User: Much of this site on an RloB-like protein from Actinomycetes is helical surface, where greasy side chains lie among polar and charged ones. How does a nanobody cover the first kind without stranding the second?

Target sequence: MAARRFPREGSGRRRGPVRRSARTLLIVCGSKETERQYLQGLRDHLRNPAVAVKVLGKACSPAQLVAYTIGQRDLADGYDEVWCVFDVDQFHDVDEAVIQARRAGIKVAVSNPCFEVWLLLHFADHRVHVETYKKLLPLLRKHVPAYDKTRVDFAAYRQGLKAAAERAESLDPTGDHHARNPSSGVWQLTNRMTDPDAP

Starting nanobody: DVQLVESGGGLVQAGGSLGLSCAASGTIGRILLVGWYRQAPGKQREMVATSISNGSIIYADSAKGRFTISRDNAKNTVYLQMNSLKPEDTAVYYCNYNLFESPDDFKEYWGQGTQVTVSS

Modelled complex:
């Protein structure tokens, strides 16, 4: 016996379509400017109706960021996904942060040594060890001569986004190897923002 | 306006135990994160044990099974019980508090450090 489905009957005046709730993403970044501005710019450029994205920035260490994020999520019901975005840099609490995030069901996007690796991958397939932000900066400035970590414009990176994701995935296929240098797990986050239904 | 005082360090033979404490005084807000770190001569400061506001605890691999962090919130004191001590545990031990100053802001505080020396 086949189940029947009937179209919704109208009353002569059409009501608006039934809306599905967008997936809600909370993203909490380890700086006030760089990651936040990039991710907000990506969100605004995508204008993806399937995803509602809130991006927060908090200048602190990875473990502090994760502890703060747990508190923010507990105060705010209903996010489908919660992400922390932070750097390896010179921090000594990255492993602790990753463990605490996993226990709390919070996803992490970690960049080694820093987020600017992810930015560089928009322009170049860089695989050679880069010790610090200071050593990375000249490499990035070959492509973005006026690069300023306090004023990130996503438009400068838009055309390279697909390549960046492929290159970052090649460096860290699961997003779980934050000890690898260079690496960035940000590609998993941007994929979620772009197509939350993709495998 | 928050002061941290570590105590309980000293000299102990390998296999022995020490209990460290860190008392916070002043205007003490809610805890975001609290923990113990150590620094041996010529080495970087490293995490030993941390506890976040929801009670979840992380130990360094070198401390698991031997060290226990605990808190007494009524006394604003955090403890580190160290058992089965090894010469490799010799270091200055620091307590670290991250305390809310307001509902949405927090500040980090470090103690002055207490020396732990484990003789072979």
């Amino acid at each position: 016996m086949a189940a029947r489905r009937f179209p919704r009957e109208g009353s002569g005046r059409r009501r608006g379509p039934v809306r599905r709730s967008a997936r809600t993403l909370l993203i909490v970044c380890g700086s006030k400017e760089t990651e936040r501005q990039y991710l907000q710019g990506l969100r605004d450029h995508l204008r993806n109706p399937a995803v509602a994205v809130k991006v927060l920035g908090k200048a602190c260490s990875p473990a502090q960021l994760v502890a703060y994020t747990i508190g923010q999520r507990d105060l705010a019901d209903g996010y489908d996904e919660v992400w922390c975005v932070f750097d390896v840099d010179q921090f000594h609490d990255v492993d602790e942060a990753v463990i605490q995030a996993r226990r709390a069901g919070i996803k992490v996007a970690v960049s080694n040594p820093c987020f600017e690796v992810w930015l560089l991958l928009h322009f170049a397939d860089h695989r050679v060890h880069v010790e610090t932000y200071k050593k990375l900066l000249p490499l990035l400035r070959k492509h973005v001569p006026a690069y300023d970590k306090t004023r990130v414009d996503f438009a400068a990176y838009r055309q390279g986004l697909k390549a960046a994701a492929e290159r970052a995935e090649s460096l860290d296929p699961t997003g779980d190897h934050h000890a690898r240098n260079p690496s960035s797990g940000v590609w998993q986050l941007t994929n979620r923002m772009t197509d939350p239904d993709a495998p | 306006d928050v002061q941290l005082v570590e105590s309980g360090g000293g000299l102990v033979q390998a296999g022995g135990s020490l209990g460290l404490s860190c008392a916070a005084s002043g205007t003490i807000g809610r805890i975001l994160l609290v923990g113990w770190y150590r620094q041996a001569p010529g080495k970087q400061r490293e995490m030993v044990a941390t506890s976040i506001s929801n009670g979840s605890i992380i130990y360094a691999d070198s401390a698991k099974g031997r060290f226990t962090i605990s808190r007494d919130n009524a006394k604003n004191t955090v403890y580190l019980q160290m058992n089965s001590l090894k010469p490799e545990d010799t270091a200055v031990y620091y307590c670290n508090y991250n305390l809310f100053e307001s509902p949405d802001d927090f500040k980090e505080y470090w103690g002055q450090g207490t020396q732990v020396t484990v003789s072979s």

Advisor: It has to balance packing against polar pairing. All structures and binding effects here are computed predictions, with no experimental measurements behind them. Numbering is sequential along each chain, not by an antibody scheme. Each step is compared with the working design, the best so far.

User: Predict how T50D, in CDR2, affects complex formation.

Advisor: It is predicted to be strongly disfavoured. The binder's Thr50 makes no lasting target contact, yet Asp leaves no reliable pose. Repulsion from the target's nearby Glu96 is one possibility.

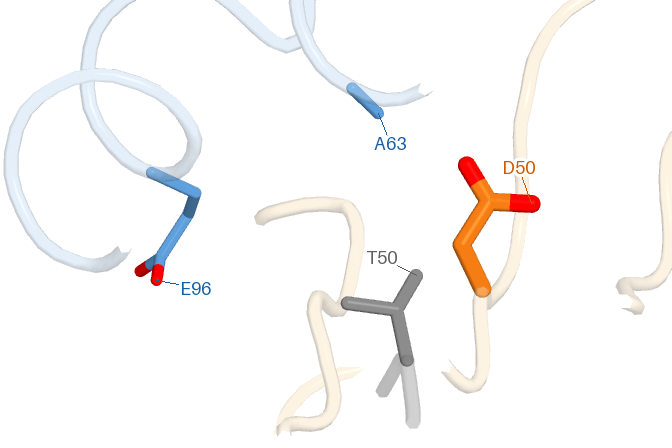
T50D near target Ala63 and Glu96, with the old side chain gray, the new one orange and target residues blue. Here and below, any dashes link polar atoms that lie close in one sampled model; the text follows the consensus of the predictions, so the two can differ.

User: Is weaker binding predicted with S56Y, also in CDR2?

Advisor: Yes, much weaker binding is predicted. Ser56 only grazes the target's Arg103, and the Tyr variant has no convincing placement. The ring may need more room than this position offers.

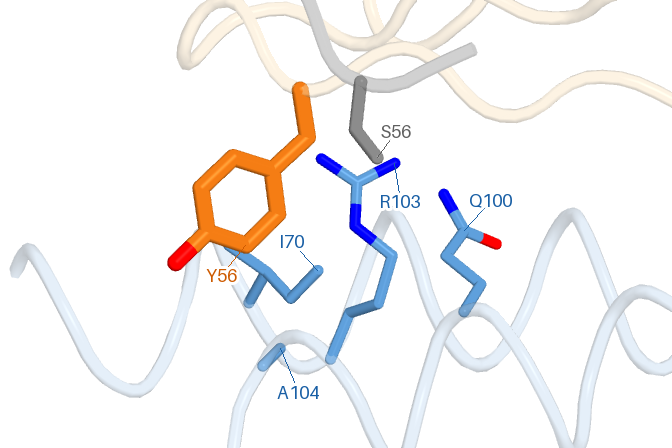
S56Y with target Ile70, Gln100, Arg103 and Ala104.

User: Tell me what E108N, in CDR3, does to predicted affinity.

Advisor: It lowers predicted affinity sharply. Glu108 brushes the target's Gln64, while the shorter, neutral Asn yields no dependable pose. So light a contact does not explain the loss.

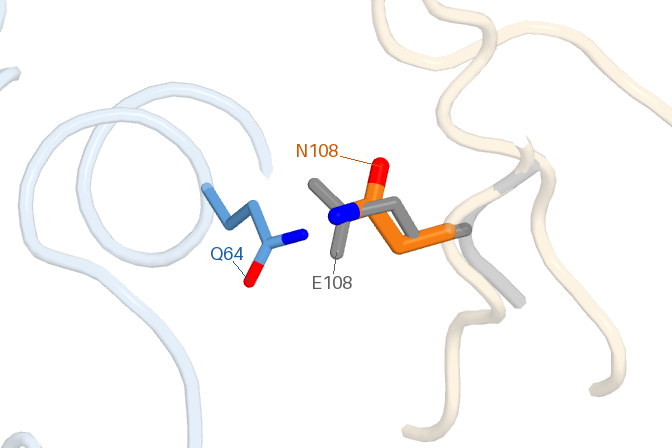
E108N overlaid on the earlier pose, with target Gln64.

User: Are L33M in CDR1 and N54D and S56G in CDR2 together harmful or helpful?

Advisor: Helpful, by prediction, and this becomes the working design. Met33 trades leucine's packing on the target's Ala67 for light contact with Ala63, Gln64 and Ala67. Asp54 packs against target Ile70, which Asn only skimmed, and Gly56 grazes Gln100 instead of Arg103. The binder's Pro103 gains a backbone hydrogen bond to target Gln72. This step cannot apportion credit among the mutations.

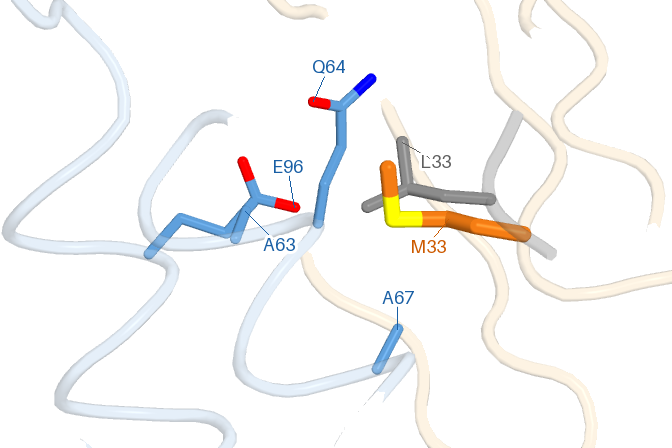
L33M with target Ala63, Gln64, Ala67 and Glu96.

User: What is the outlook for the complex with I57T, in CDR2?

Advisor: Its formation is predicted to be heavily disfavoured. Thr keeps the backbone hydrogen bond to target Arg103, but the binder's Leu32 comes off target Tyr68, and its Asp54 off Ile70. The larger, greasier Ile may brace the loops.

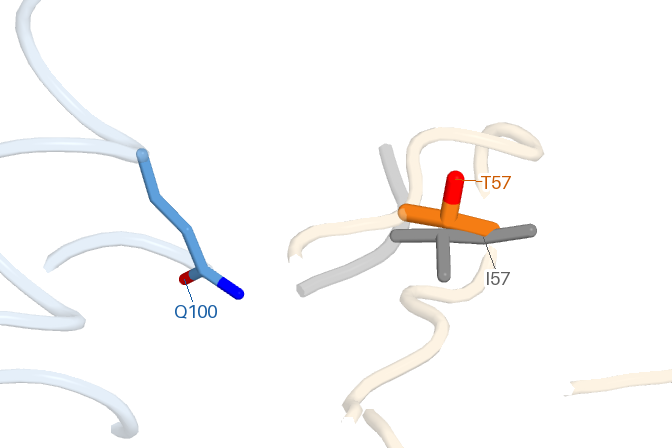
I57T with target Gln100.

User: Is a variant with I52Y in CDR2, plus D105Y and E108G in CDR3, expected to bind less well?

Advisor: Yes, far weaker binding is predicted, with no credible pose. In the working design, Ile52 packs on the target's Ala67 and Gln100, Asp105 forms a salt bridge with Lys58, and Glu108 hydrogen-bonds to Gln64. Removing both carboxylates could be costly, but no mutation is isolated.

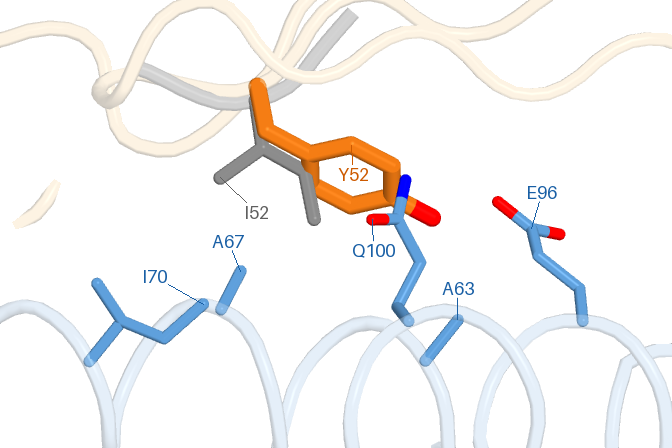
I52Y overlaid on the earlier pose, with target Ala63, Ala67, Ile70, Glu96 and Gln100.

User: What does F106Y, in CDR3, do to computed affinity?

Advisor: Predicted affinity falls steeply. Phe106 nestles against the target's Lys58, Cys60, Gln64 and Tyr68, whereas Tyr gives no trustworthy pose. The added hydroxyl may be crowded, or buried without a partner.

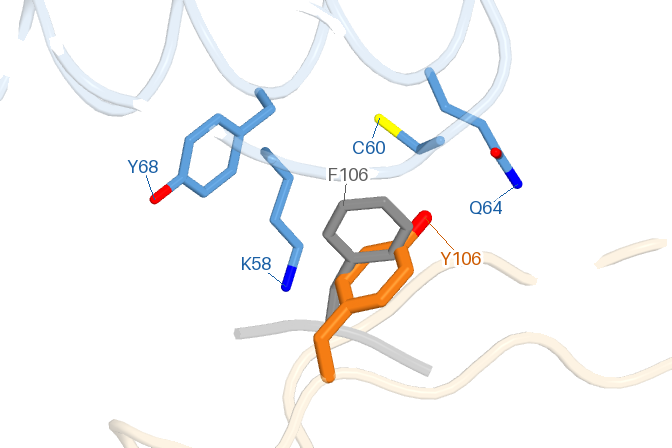
F106Y overlaid on the earlier pose, with target Lys58, Cys60, Gln64 and Tyr68.

User: Is I52F alone harmful or helpful?

Advisor: It is predicted to help, and joins the working design. Like Ile, Phe rests on the target's Ala67 and Gln100, and its broad ring probably covers the small alanine better. The binder's Met33 now packs on target Gln64, its Asp54 hydrogen-bonds to Gln100, and its Phe100 reaches Gly71.

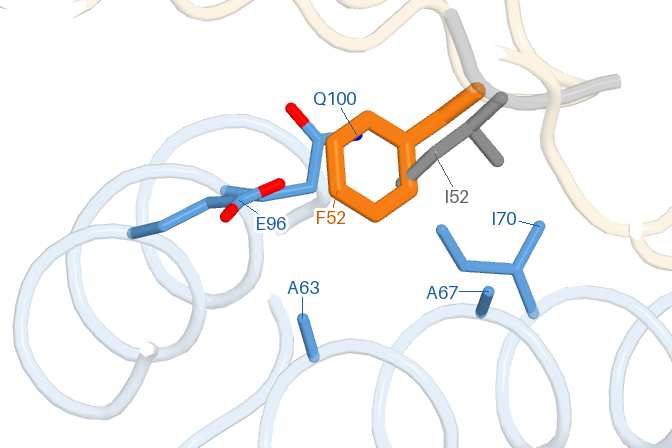
I52F with target Ala63, Ala67, Ile70, Glu96 and Gln100.

User: Predict the effect of F100L, in CDR3, on complex formation.

Advisor: It is predicted to be favoured, so Leu is carried forward. It keeps the ring's contact with target Tyr68 but gives up Gly71, and the binder's Leu32 shifts from Tyr68 to Gly71. The binder's Arg30 gains a salt bridge to Asp74, and its Pro103 packs on Leu75. Its Asp104 loses a backbone hydrogen bond to Tyr68, and Asp105 its bridge to Lys58. The smaller side chain seems to let the loops resettle.

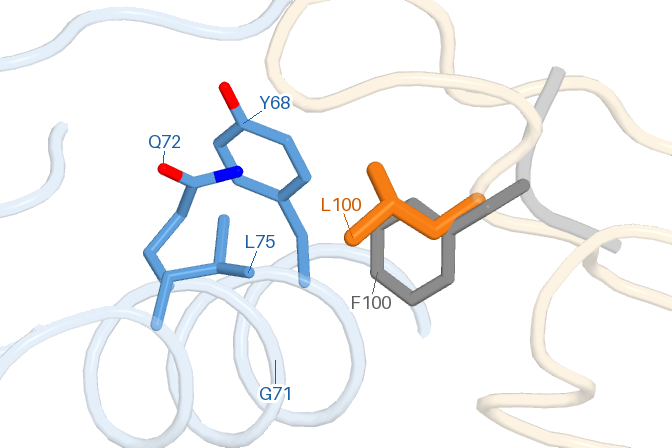
F100L with target Tyr68, Gly71, Gln72 and Leu75.

User: Is K107D, in CDR3, expected to bind less well than the working design?

Advisor: Yes, a large loss is expected, with no reliable pose. Lys107 has no persistent target partner, so contacts offer no explanation. Reversing its charge beside the binder's Glu108 might disturb the loop.

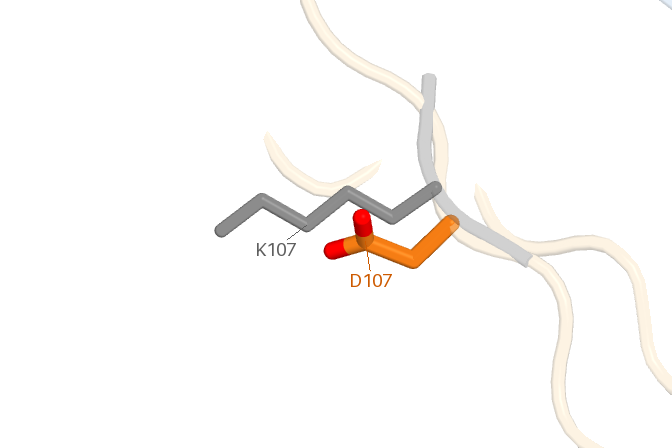
K107D, with no target residue close enough to draw.

User: Tell me what the reversion D54N does to modelled affinity.

Advisor: It greatly lowers predicted affinity. Asp54 packs on the target's Ile70 and hydrogen-bonds to Gln100; Asn merely skims these and Ala104, although the binder's Leu100 picks up target Gly71. With the shapes so alike, the carboxylate probably matters as the stronger hydrogen-bond acceptor.

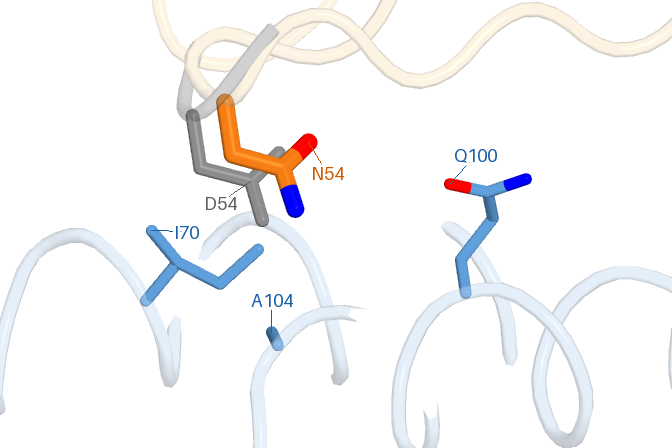
D54N with target Ile70, Gln100 and Ala104.

User: Does L100G harm or help the complex?

Advisor: It is predicted to do severe harm, leaving no convincing placement. Gly removes the side chain that lies against target Tyr68 and may loosen CDR3. Leu apparently supplies enough bulk without the excess of Phe.

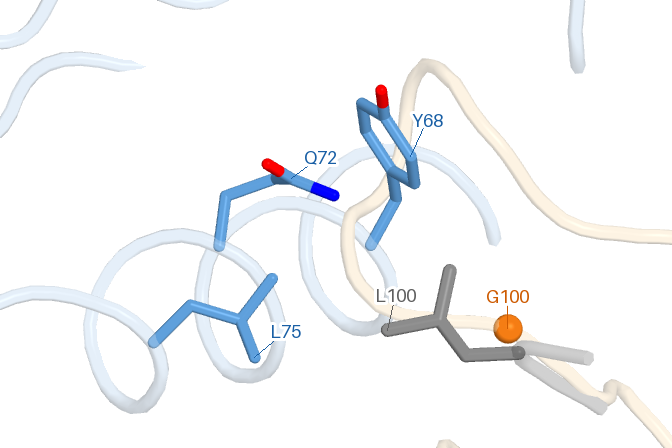
L100G overlaid on the earlier pose, with target Tyr68, Gln72 and Leu75.

User: How does complex formation fare with F106M?

Advisor: It is predicted to be about unaffected, and the working design keeps Phe. Flexible, nonpolar Met covers the same target residues, Lys58, Gln64 and Tyr68, adding Cys60 and a backbone hydrogen bond to Lys58. That may be offset by the binder's Leu32 leaving Gly71 and its Pro103 leaving Leu75.

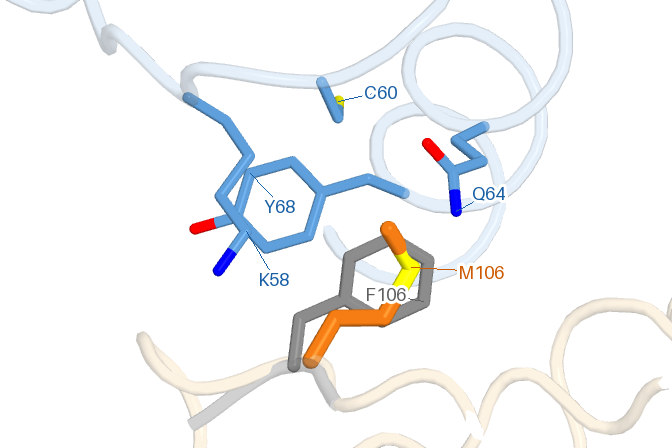
F106M with target Lys58, Cys60, Gln64 and Tyr68.

User: Is R30K in CDR1, with F52L and F106S, predicted to bind less well?

Advisor: Yes, much poorer binding is expected, without a dependable pose. The mutations replace the arginine that forms a salt bridge with target Asp74 and remove the rings lying on Ala67 and Tyr68. Any of these could contribute.

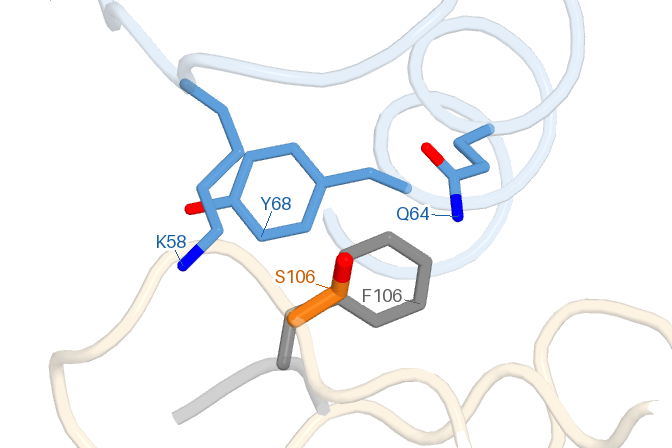
F106S overlaid on the earlier pose, with target Lys58, Gln64 and Tyr68.

User: What does L32V, in CDR1, do to computed affinity?

Advisor: It lowers predicted affinity. Leu32 spans the target's Ala67 and Gly71, while Val holds only Ala67, and the binder's Leu100 takes up Gly71. Glycine leaves a hollow on the helix that the shorter Val seems unable to reach.

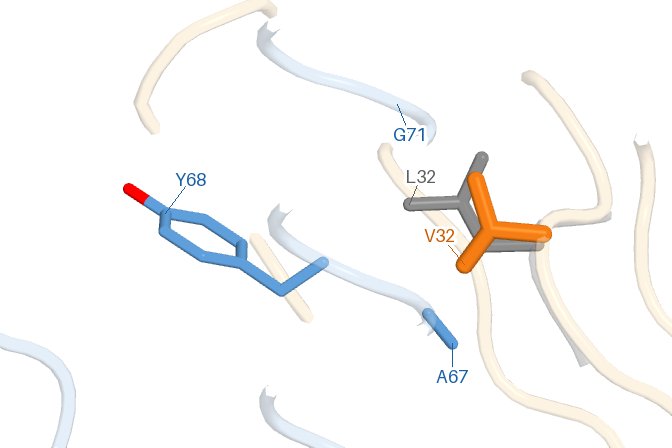
L32V with target Ala67, Tyr68 and Gly71.

User: Are L32P, F52E and F106D together harmful or helpful?

Advisor: Very harmful in the prediction, with no credible pose. Leu32 and Phe52 normally cover target Ala67, and Phe106 lies on Tyr68. Proline may distort CDR1, and carboxylates are costly to bury, but their effects cannot be separated.

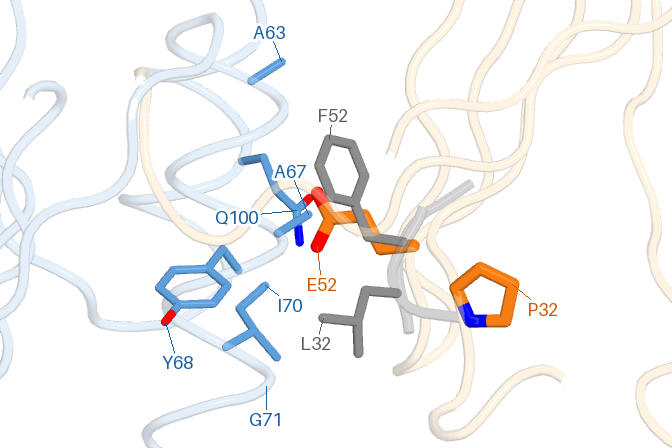
F52E and L32P overlaid on the earlier pose, with target Ala63, Ala67, Tyr68, Ile70, Gly71 and Gln100.

User: Predict complex formation with F106S by itself.

Advisor: It is predicted to be strongly disfavoured, and no trustworthy pose emerges. Small, polar Ser presumably cannot replace the ring's packing on target Lys58, Gln64 and Tyr68. This mutation could alone account for the earlier loss with R30K and F52L.

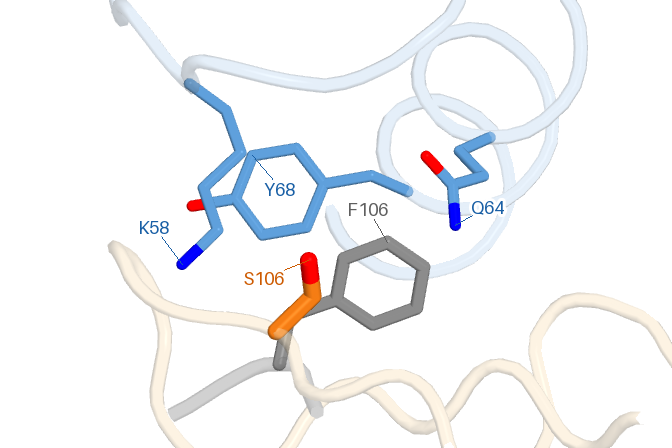
F106S overlaid on the earlier pose, with target Lys58, Gln64 and Tyr68.

User: Is weaker binding predicted with G56E?

Advisor: Yes, far weaker binding is predicted. Glu packs on target Gln100, which Gly only grazes, and the binder's Tyr37 gains a hydrogen bond to Glu96. However, its Leu32 loses Gly71 and its Pro103 loses Leu75. Together with S56Y, this suggests that bulk here unseats the binder.

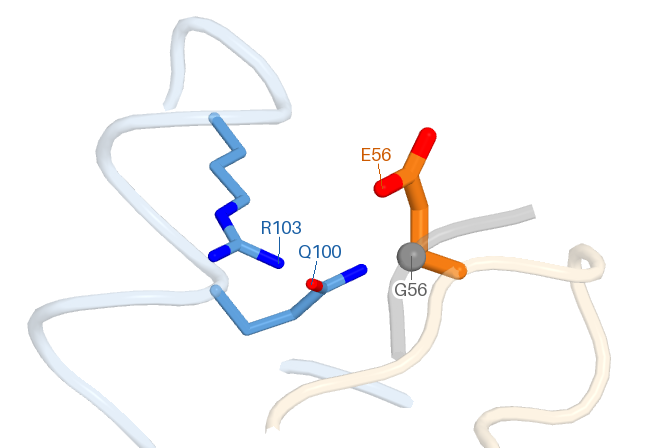
G56E with target Gln100 and Arg103.

User: Which design is best overall, and what does this target want?

Advisor: The best carries L33M, I52F, N54D, S56G and F100L. It is predicted to bind far better than the start, with a confidently modelled interface.

Final nanobody: DVQLVESGGGLVQAGGSLGLSCAASGTIGRILMVGWYRQAPGKQREMVATSFSDGGIIYADSAKGRFTISRDNAKNTVYLQMNSLKPEDTAVYYCNYNLLESPDDFKEYWGQGTQVTVSS

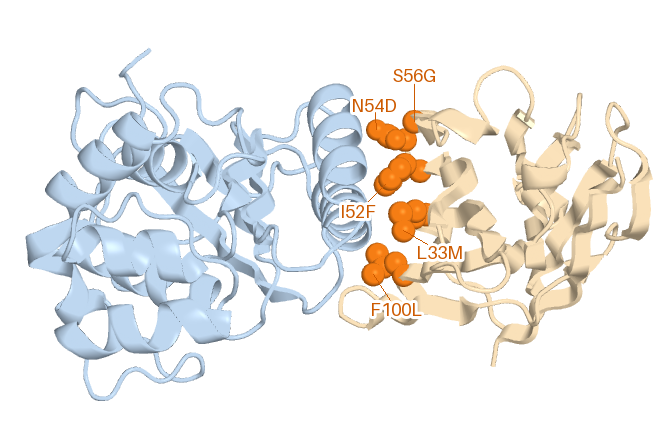
The final complex, with the target pale blue, the binder pale orange and side chains that differ from the start as orange spheres.

The predictions favor nonpolar cover for the target helix bearing Ala67, Tyr68 and Gly71. On the binder, that means Leu32 for reach, Phe52 for breadth, a medium-sized Leu100, and Phe or Met at 106, with Met33 alongside.

Around that core, they favor binder Asp54 paired with target Gln100, and retain Arg30 with Asp74, and Asn98 and Glu108 with Gln64. The binder's Ile57 and Pro103 supply backbone hydrogen bonds to Arg103 and Gln72, while its Ile58 packs on Glu96, Ile99 and Gln100.

They argue against bulk at binder position 56, a hydroxyl at 106, shrinking Leu32, Ile57 or Leu100, swapping the acids at 54 or 108 for Asn, and placing Asp at 50 or 107, even though those two positions make no steady contact with the target.